User: Which surface of Arabidopsis thaliana homoarginine-6-hydroxylase 2-ODD-C23.2 does this minibinder cover?

Target: MVIYHRKVVFTYVRAKRFYHFLNIEMVTDFKSLLPVIDISPLLAKCDDFDMAEDAGVVEVVGKLDRACRDVGFFYVIGHGISDDLINKVKEMTHQFFELPYEEKLKIKITPTAGYRGYQRIGVNFTSGKQDMHEAIDCYREFKQGKHGDIGKVLEGPNQWPGNPQEYKDLMEKYIKLCTDLSRNILRGISLALGGSPYEFEGKMLRDPFWVMRIIGYPGVNQENVIGCGAHTDYGLLTLINQDDDKTALQVKNVDGDWIPAIPIPGSFICNIGDMLTILSNGVYQSTLHKVINNSPKYRVCVAFFYETNFEAEVEPLDIFKEKHPRKETSQVAKRVVYGQHLINKVLTTFANLVENS

Starting binder: DERVKRLIELAEELLKEAEELIKNGDLEELIKAAEWLLLEVKYLIFLARMLMEQGDLEAARRLLQLATELINLAQEIVDLALKLNPDSEEAKRLLEEVKKLIDRLEQLLEEIKN

Predicted complex (target, then binder):
């Protein structure tokens, strides 16, 4: 795995050097490329109490800081999750979405299912424009009563496909690995902001909620079909596992240009969300992104959203207010209750889905 | 200073919660409590090292003493978890982490004396 990623990087460097040798300047605008970050030095030390002093960790932290200050999106390699698992998640998802519509509807999203389950093509809208995708919505499961009356809305198990039969076990293993990976990346991000490794593991952050959207984009015969309209992510960190043979994800850079997130096999695409923007006192900004489909091929994307604790009252962390003070700004520090916002979003999305069916 | 006061308050709250879990908690709850105590210990050690670099040895010593109280409680919780299930790989891992952190705390407290 590590060798494969290094070969991809070396191949790119060789191509650039080859064009220079032929006295042909490469016209590639490097502002149009997302950073590729090998986090294996971070992962090797992330459980050590002195990780902040390790030279490999310091190097990764620097790359995370630059990526999060700039575009807020980056590829993650050296993450330790096997290619077999990453690919199997997509393969089984393809198999489910290939089933007849009536089979997929057996796990359709309903209030009695805790707003978990399948959504058909064409019922989702972003900024008033139809999103051409189908999806399965999954949320962290929790004991009845744990989150009071507010959390009651999301109580109950996720609705996993029964076909393929092993889908549930695969996805639950995948979710645990993504949760651990996200936590370890956030330790690097915490250091990048000038805190301890553990600033995103405080009382209101150390038992994170998560959301997963398993998305299918049907093939199209026309250009510029909106698969998912422009948006920012709400939580802390998103890990994206997508099909690697078509480019559809676009990211808005600091210059206001939409740049493609070209898939890199074996990598995750990683981006920061709105809660991280708040917690960092605005140092890192969540990034607009969209999915524009130009391919006749069906395309799968599995998005894992690492969030705060359900009960978290989210405001800028004191250490980051001290290290990155904001003068005469608006009240960026407006207090946000994560679970209440999530439930409001869930209820609003479902009401719109029913209205547009 | 304000962060130190808030950390002490959080540590006291965690001590209260852990005492209830020792009396009434099952294996899963004990393991989770130990994990959170050890996380707090790591944070206190990080801040103590920063204070030592700044020359504020008295504040650093106070944080290390608080970390010592938390690690002793974490050890008690891990010992109880191992009593409930001696084959728990999670509890065995936590016991090793407790030992490493105790060694580190002793090392830092010795450095302050010099």
């Amino acid at each position: 795995m590590v060798i494969y990623h290094r070969k991809v990087v070396f191949t790119y460097v060789r191509a650039k050097r080859f064009y220079h040798f032929l006295n042909i300047e490469m016209v590639t605008d490097f502002k149009s490329l997302l950073p590729v970050i090998d986090i294996s030095p971070l992962l090797a030390k992330c459980d050590d109490f002195d990780m902040a002093e390790d030279a490999g960790v310091v190097e990764v932290v620097g790359k995370l800081d630059r990526a999060c200050r700039d575009v807020g999106f980056f590829y993650v390699i050296g993450h330790g999750i096997s290619d077999d698992l990453i690919n199997k998640v997509k393969e089984m998802t393809h198999q489910f979405f290939e089933l007849p519509y009536e089979e997929k509807l057996k796990i359709k999203i309903t209030p009695t299912a805790g707003y978990r389950g399948y959504q058909r093509i064409g019922v989702n809208f972003t900024s008033g424009k139809q999103d051409m995708h189908e999806a399965i919505d999954c949320y962290r499961e929790f004991k009845q009563g744990k989150h009071g009356d507010i959390g009651k809305v999301l109580e109950g198990p996720n609705q996993w496909p029964g076909n393929p039969q092993e889908y549930k076990d695969l996805m639950e293993k995948y979710i645990k690995l993504c949760t651990d990976l996200s936590r370890n990346i956030l330790r690097g991000i915490s250091l990048a902001l000038g805190g301890s490794p553990y600033e995103f593991e405080g009382k209101m952050l150390r038992d994170p909620f998560w959301v997963m959207r398993i998305i299918g984009y049907p093939g199209v015969n026309q250009e510029n079909v909106i698969g998912c309209g422009a948006h920012t992510d709400y939580g802390l960190l998103t890990l994206i596992n997508q099909d690697d043979d078509k480019t559809a994800l676009q990211v808005k850079n600091v210059d206001g240009d939409w740049i493609p997130a070209i898939p890199i096999p074996g990598s995750f695409i990683c981006n920061i969300g709105d809660m991280l923007t708040i917690l960092s006192n605005g140092v890192y900004q969540s990034t607009l992104h969209k999915v524009i489909n130009n391919s006749p091929k069906y395309r799968v994307c599995v998005a894992f959203f690492y969030e705060t604790n359900f009960e978290a009252e989210v405001e800028p962390l004191d250490i980051f207010k001290e290290k990155h003070p904001r003068k005469e700004t608006s009240q960026v520090a407006k207090r946000v209750v994560y679970g209440q916002h999530l439930i409001n979003k869930v209820l609003t999305t479902f009401a719109n889905l029913v209205e547009n069916s | 200073d304000e962060r130190v006061k808030r950390l002490i308050e959080l540590a006291e709250e965690l001590l209260k919660e852990a005492e209830e879990l020792i009396k009434n908690g099952d294996l899963e709850e004990l393991i989770k409590a130990a994990e959170w105590l050890l996380l707090e210990v790591k944070y206190l050690i990080f801040l103590a090292r920063m204070l030592m670099e700044q020359g504020d040895l008295e504040a650093a010593r106070r944080l290390l003493q608080l970390a010592t109280e938390l690690i002793n409680l974490a050890q008690e919780i891990v010992d109880l978890a191992l009593k409930l299930n001696p084959d728990s790989e999670e509890a065995k891992r936590l016991l090793e982490e407790v030992k490493k952190l105790i060694d580190r705390l002793e090392q830092l407290l010795e450095e302050i004396k010099n």

Expert: Mainly the target loop from Ser196 to Asp207, plus patches around Phe49 and Ile319. All structures and binding effects here come from computation, not measurement. Each variant is compared with the baseline, the best design so far.

User: What does Arg49Tyr do? That binder arginine, in helix 2, forms a salt bridge with target Glu53.

Expert: The variant is predicted to bind slightly more weakly, so arginine stays. Tyrosine rests against target Phe49 and Glu53, but the binder shifts and its Tyr43 loses a hydrogen bond to target Glu199. The packing probably cannot repay the lost polar contacts.

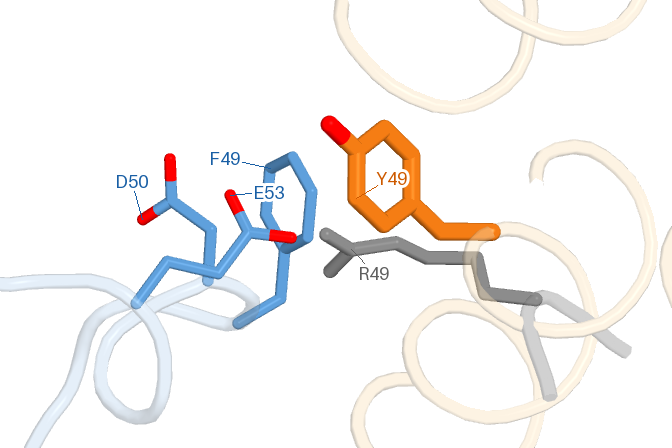
Arg49Tyr, old side chain gray and new orange, with target Phe49, Asp50 and Glu53 in blue. Only one of the repeated predictions is pictured each time, with dashes for its possible hydrogen bonds; some don't hold up in repeat predictions, and the text doesn't count them.

User: And Ala11Leu/Ala18Val, at helix 1 sites without steady target contact?

Expert: Predicted binding is slightly tighter, making this the baseline. Neither new side chain engages the target, so contacts don't explain the gain.

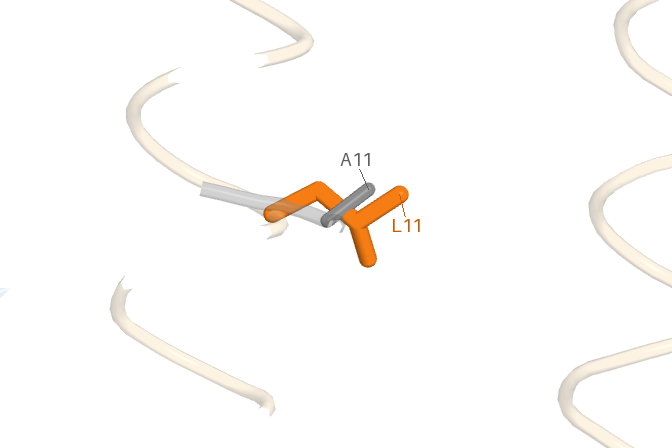
Ala11Leu, with no target residue close enough to draw.

User: What about Leu10Asp/Glu13Met/Trp36Glu? Leu10 touches target Lys203, Glu13 pairs with its charge, and Trp36 lies against target Arg206 and Asp207.

Expert: It is predicted to bind far more weakly and is dropped. No reliable bound arrangement emerges. Losing a salt bridge and aromatic packing while putting an acid near target Asp207 may all contribute.

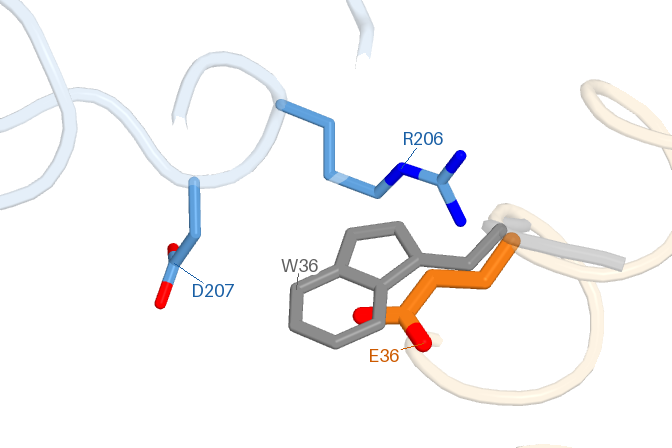
Trp36Glu with target Arg206 and Asp207.

User: How does Leu10Ala/Leu11Ala/Val18Ala/Leu47Glu fare? Of these, only Leu10 contacts the target, at Lys203.

Expert: This variant is predicted to bind far more tightly and becomes the baseline, with alanines 11 and 18 restored. Ala10 lacks steady contact, and Glu47 sits near target Glu199, a like charge. However, binder Arg3 now reaches target Glu199 and Ile319, and Tyr43 regains its hydrogen bond. The helices may seat better, though no single swap can be credited.

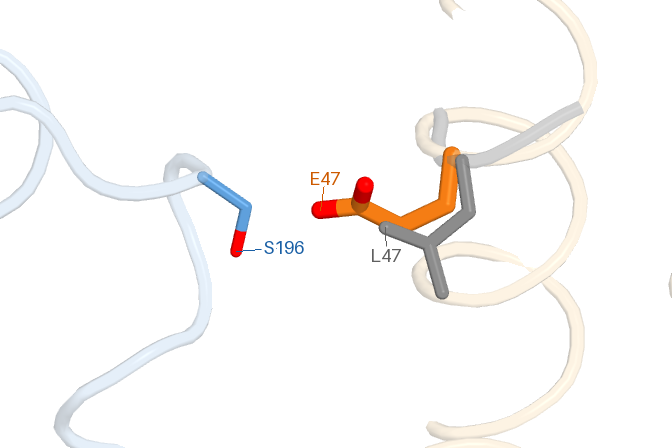
Leu47Glu beside target Ser196.

User: And Ala10Arg/Leu30Ala/Glu47Ala? Glu47 neighbors target Glu199, while the others have no stable partner.

Expert: Binding is predicted to be far weaker, so the baseline holds. None of the new residues engages the target, and binder Arg3 leaves target Glu199 and Ile319 for Glu322. Trimming Leu30 might undermine the binder's own packing.

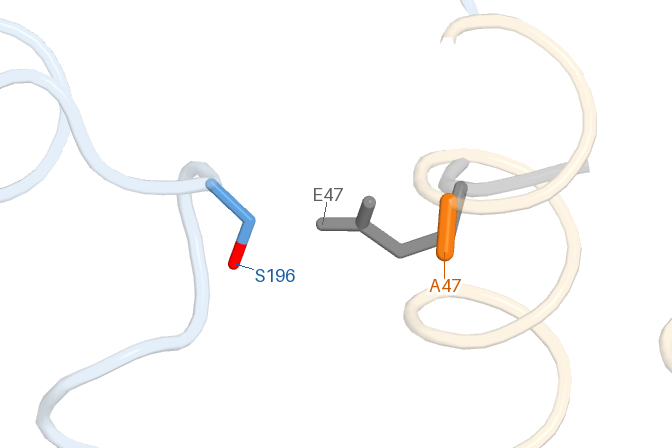
Glu47Ala beside target Ser196.

User: What of Phe46Tyr/Glu47Tyr in helix 2? Phe46 touches target Ala52, Ser196 and Pro197, with Glu47 still near Glu199.

Expert: Predicted binding is about the same, and neither swap is kept. Tyr46 hydrogen-bonds to the backbone of target Gly195, and Tyr47 to target Glu199. Losses elsewhere, including binder Arg3's contact with target Ile319, may offset these bonds.

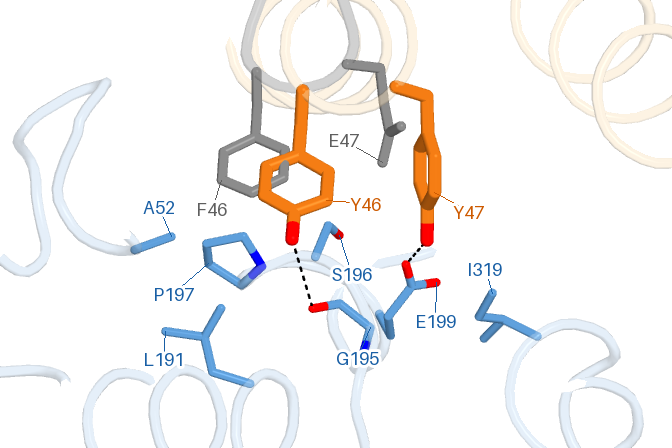
Phe46Tyr/Glu47Tyr with target residues including Gly195, Ser196, Pro197 and Glu199.

User: And Arg3Ala/Leu30Ala/Glu47Tyr? Arg3 touches target Ile319 and pairs with Glu199, the acid near Glu47. Leu30 has no target partner.

Expert: The combination is predicted to bind more weakly and is set aside. Tyr47 meets target Ser196 and Ile319 and hydrogen-bonds to Glu199, but Ala3 holds nothing. Losing Arg3, Leu30 or both probably outweighs the new contacts.

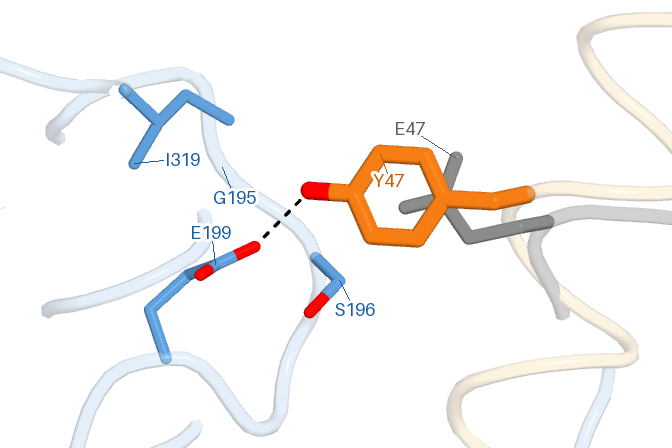
Glu47Tyr with target Gly195, Ser196, Glu199 and Ile319.

User: What happens with Ala10Trp/Leu30Ala/Glu47Leu? Here only Glu47 has a steady target neighbor, Glu199.

Expert: It is predicted to bind far more weakly, leaving the baseline in place. Trp10 lies against target Gly202 and Lys203, yet binder Glu13 stops packing on that lysine, and salt bridges to target Glu199 and Lys143 disappear. Bulk at position 10 may interfere, although Leu30Ala is again a suspect.

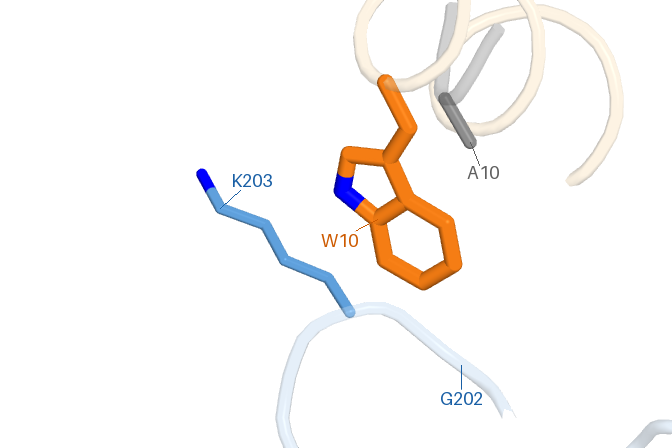
Ala10Trp with target Gly202 and Lys203.

User: How about Glu47Tyr/Leu101Ala? Glu47 sits by target Glu199, and Leu101, in helix 4, touches target Phe49.

Expert: This pair is predicted to bind more tightly and is carried forward. Tyr47 contacts target Ser196 and hydrogen-bonds to Glu199, while Ala101 still reaches Phe49. Replacing repulsion with a hydrogen bond plausibly helps, but earlier Tyr47 variants bring no gain, so the accompanying swaps seem to matter.

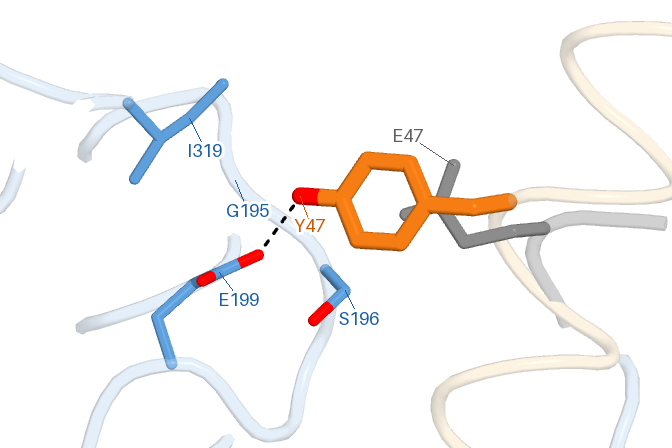
Glu47Tyr among target Gly195, Ser196, Glu199 and Ile319.

User: And Ile22Leu/Ile45Phe? Ile22 lacks a target contact, while Ile45 leans on target Phe49.

Expert: Predicted binding barely changes, so both isoleucines stay. Phe45 meets the same target ring, while binder Ala101 loses it. Either hydrophobic side chain appears adequate at 45.

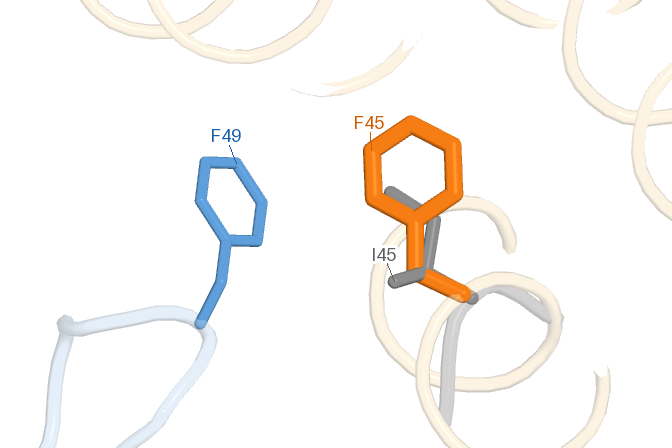
Ile45Phe with target Phe49.

User: What does Ile22Leu do alone?

Expert: The variant is predicted to bind about as tightly as the baseline and isn't adopted. Leucine also stays off the target, consistent with a conservative change outside the interface.

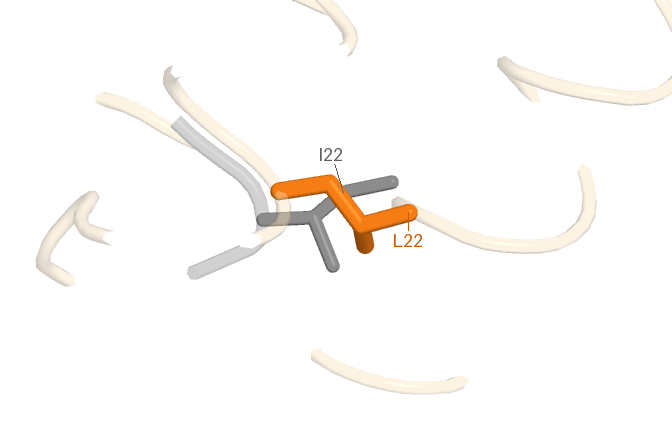
Ile22Leu, with no target residue near enough to show.

User: And Glu29Ser/Arg49Asn? Glu29 grazes target Lys143, and Arg49 forms salt bridges with target Asp50 and Glu53.

Expert: Expected binding is essentially unchanged, as is the baseline. Neither replacement keeps a steady contact, suggesting those bridges are dispensable, perhaps because water competes for the charges. Arg49Tyr's small penalty may therefore owe more to the binder's shift.

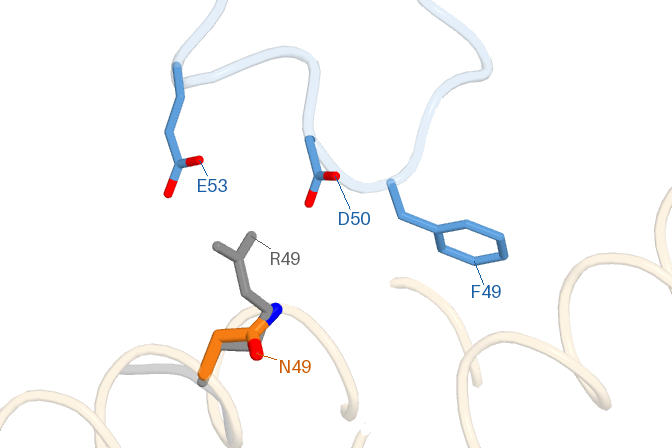
Arg49Asn with target Phe49, Asp50 and Glu53.

User: What about Leu14Phe/Ile45Phe? Leu14 brushes target Arg206, and Ile45 touches target Phe49.

Expert: It is predicted to bind about equally well and isn't retained. The rings settle against those same partners, but binder Tyr43 loses packing on target Ser196 and Tyr198, possibly cancelling any benefit.

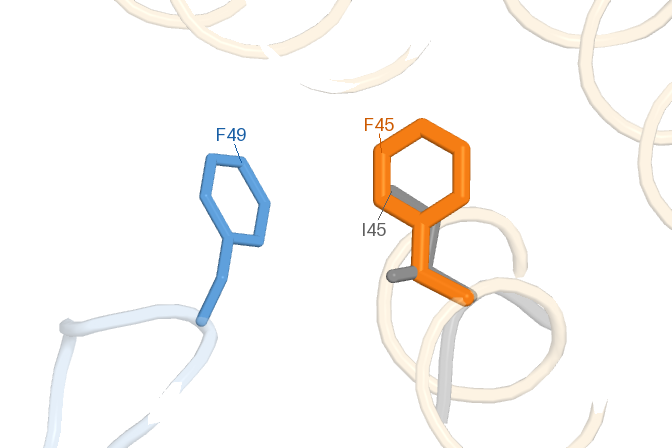
Ile45Phe beside target Phe49.

User: And Gln54Glu/Leu80Ala, in helices 2 and 3, where neither residue holds the target?

Expert: Predicted binding stays level, so the baseline stands. The replacements make no lasting target contact either, which probably explains the tolerance.

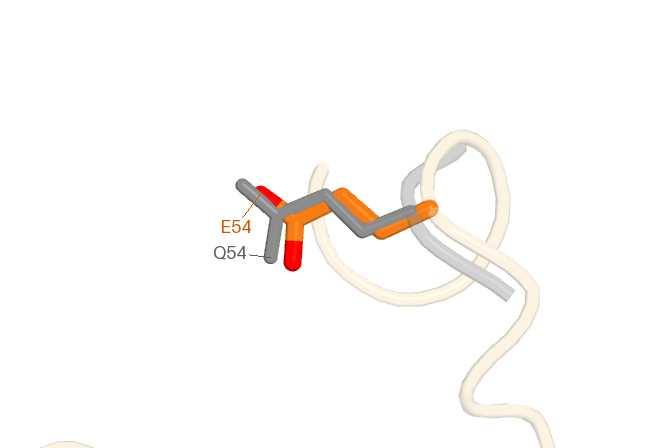
Gln54Glu, with no target residue within drawing range.

User: Which design is best overall?

Expert: The one carrying Leu10Ala/Leu47Tyr/Leu101Ala, which is predicted to bind far more tightly than the start, with a confidently modelled interface.

Its sequence: DERVKRLIEAAEELLKEAEELIKNGDLEELIKAAEWLLLEVKYLIFYARMLMEQGDLEAARRLLQLATELINLAQEIVDLALKLNPDSEEAKRLLEEVKKAIDRLEQLLEEIKN

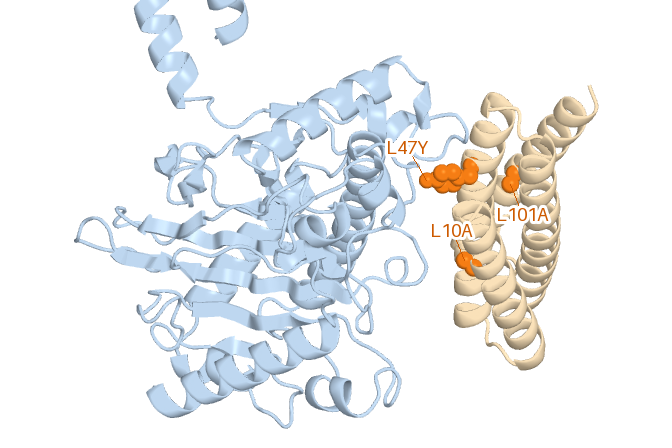
The final complex, target pale blue and binder pale orange, with side chains that differ from the start as orange spheres.

User: What does this target want from a binder?

Expert: The predictions favor an aromatic and hydrophobic helix 2 face along the target loop: binder Trp36 on Arg206 and Asp207, Leu39 on Tyr198 and Glu201, and Phe46 on Gly195 through Pro197. Binder Tyr43 and Tyr47 add hydrogen bonds to target Glu199. Target Phe49 takes nonpolar packing from binder Ile45 and Ala101 and the long side chains of Lys42 and Arg104.

Around this, they favor complementary charges: binder Arg3 and Arg6 by the target's Asp318 and Glu322 patch, and binder Glu13 by target Lys203. Alanine suits binder position 10, while extra aromatic bulk at 14 or 45 brings no evident gain.

They argue against changing Leu10, Glu13 and Trp36 together to aspartate, methionine and glutamate. Leu30 also seems worth keeping: every variant with Leu30Ala is predicted to bind more weakly, although that swap never appears alone.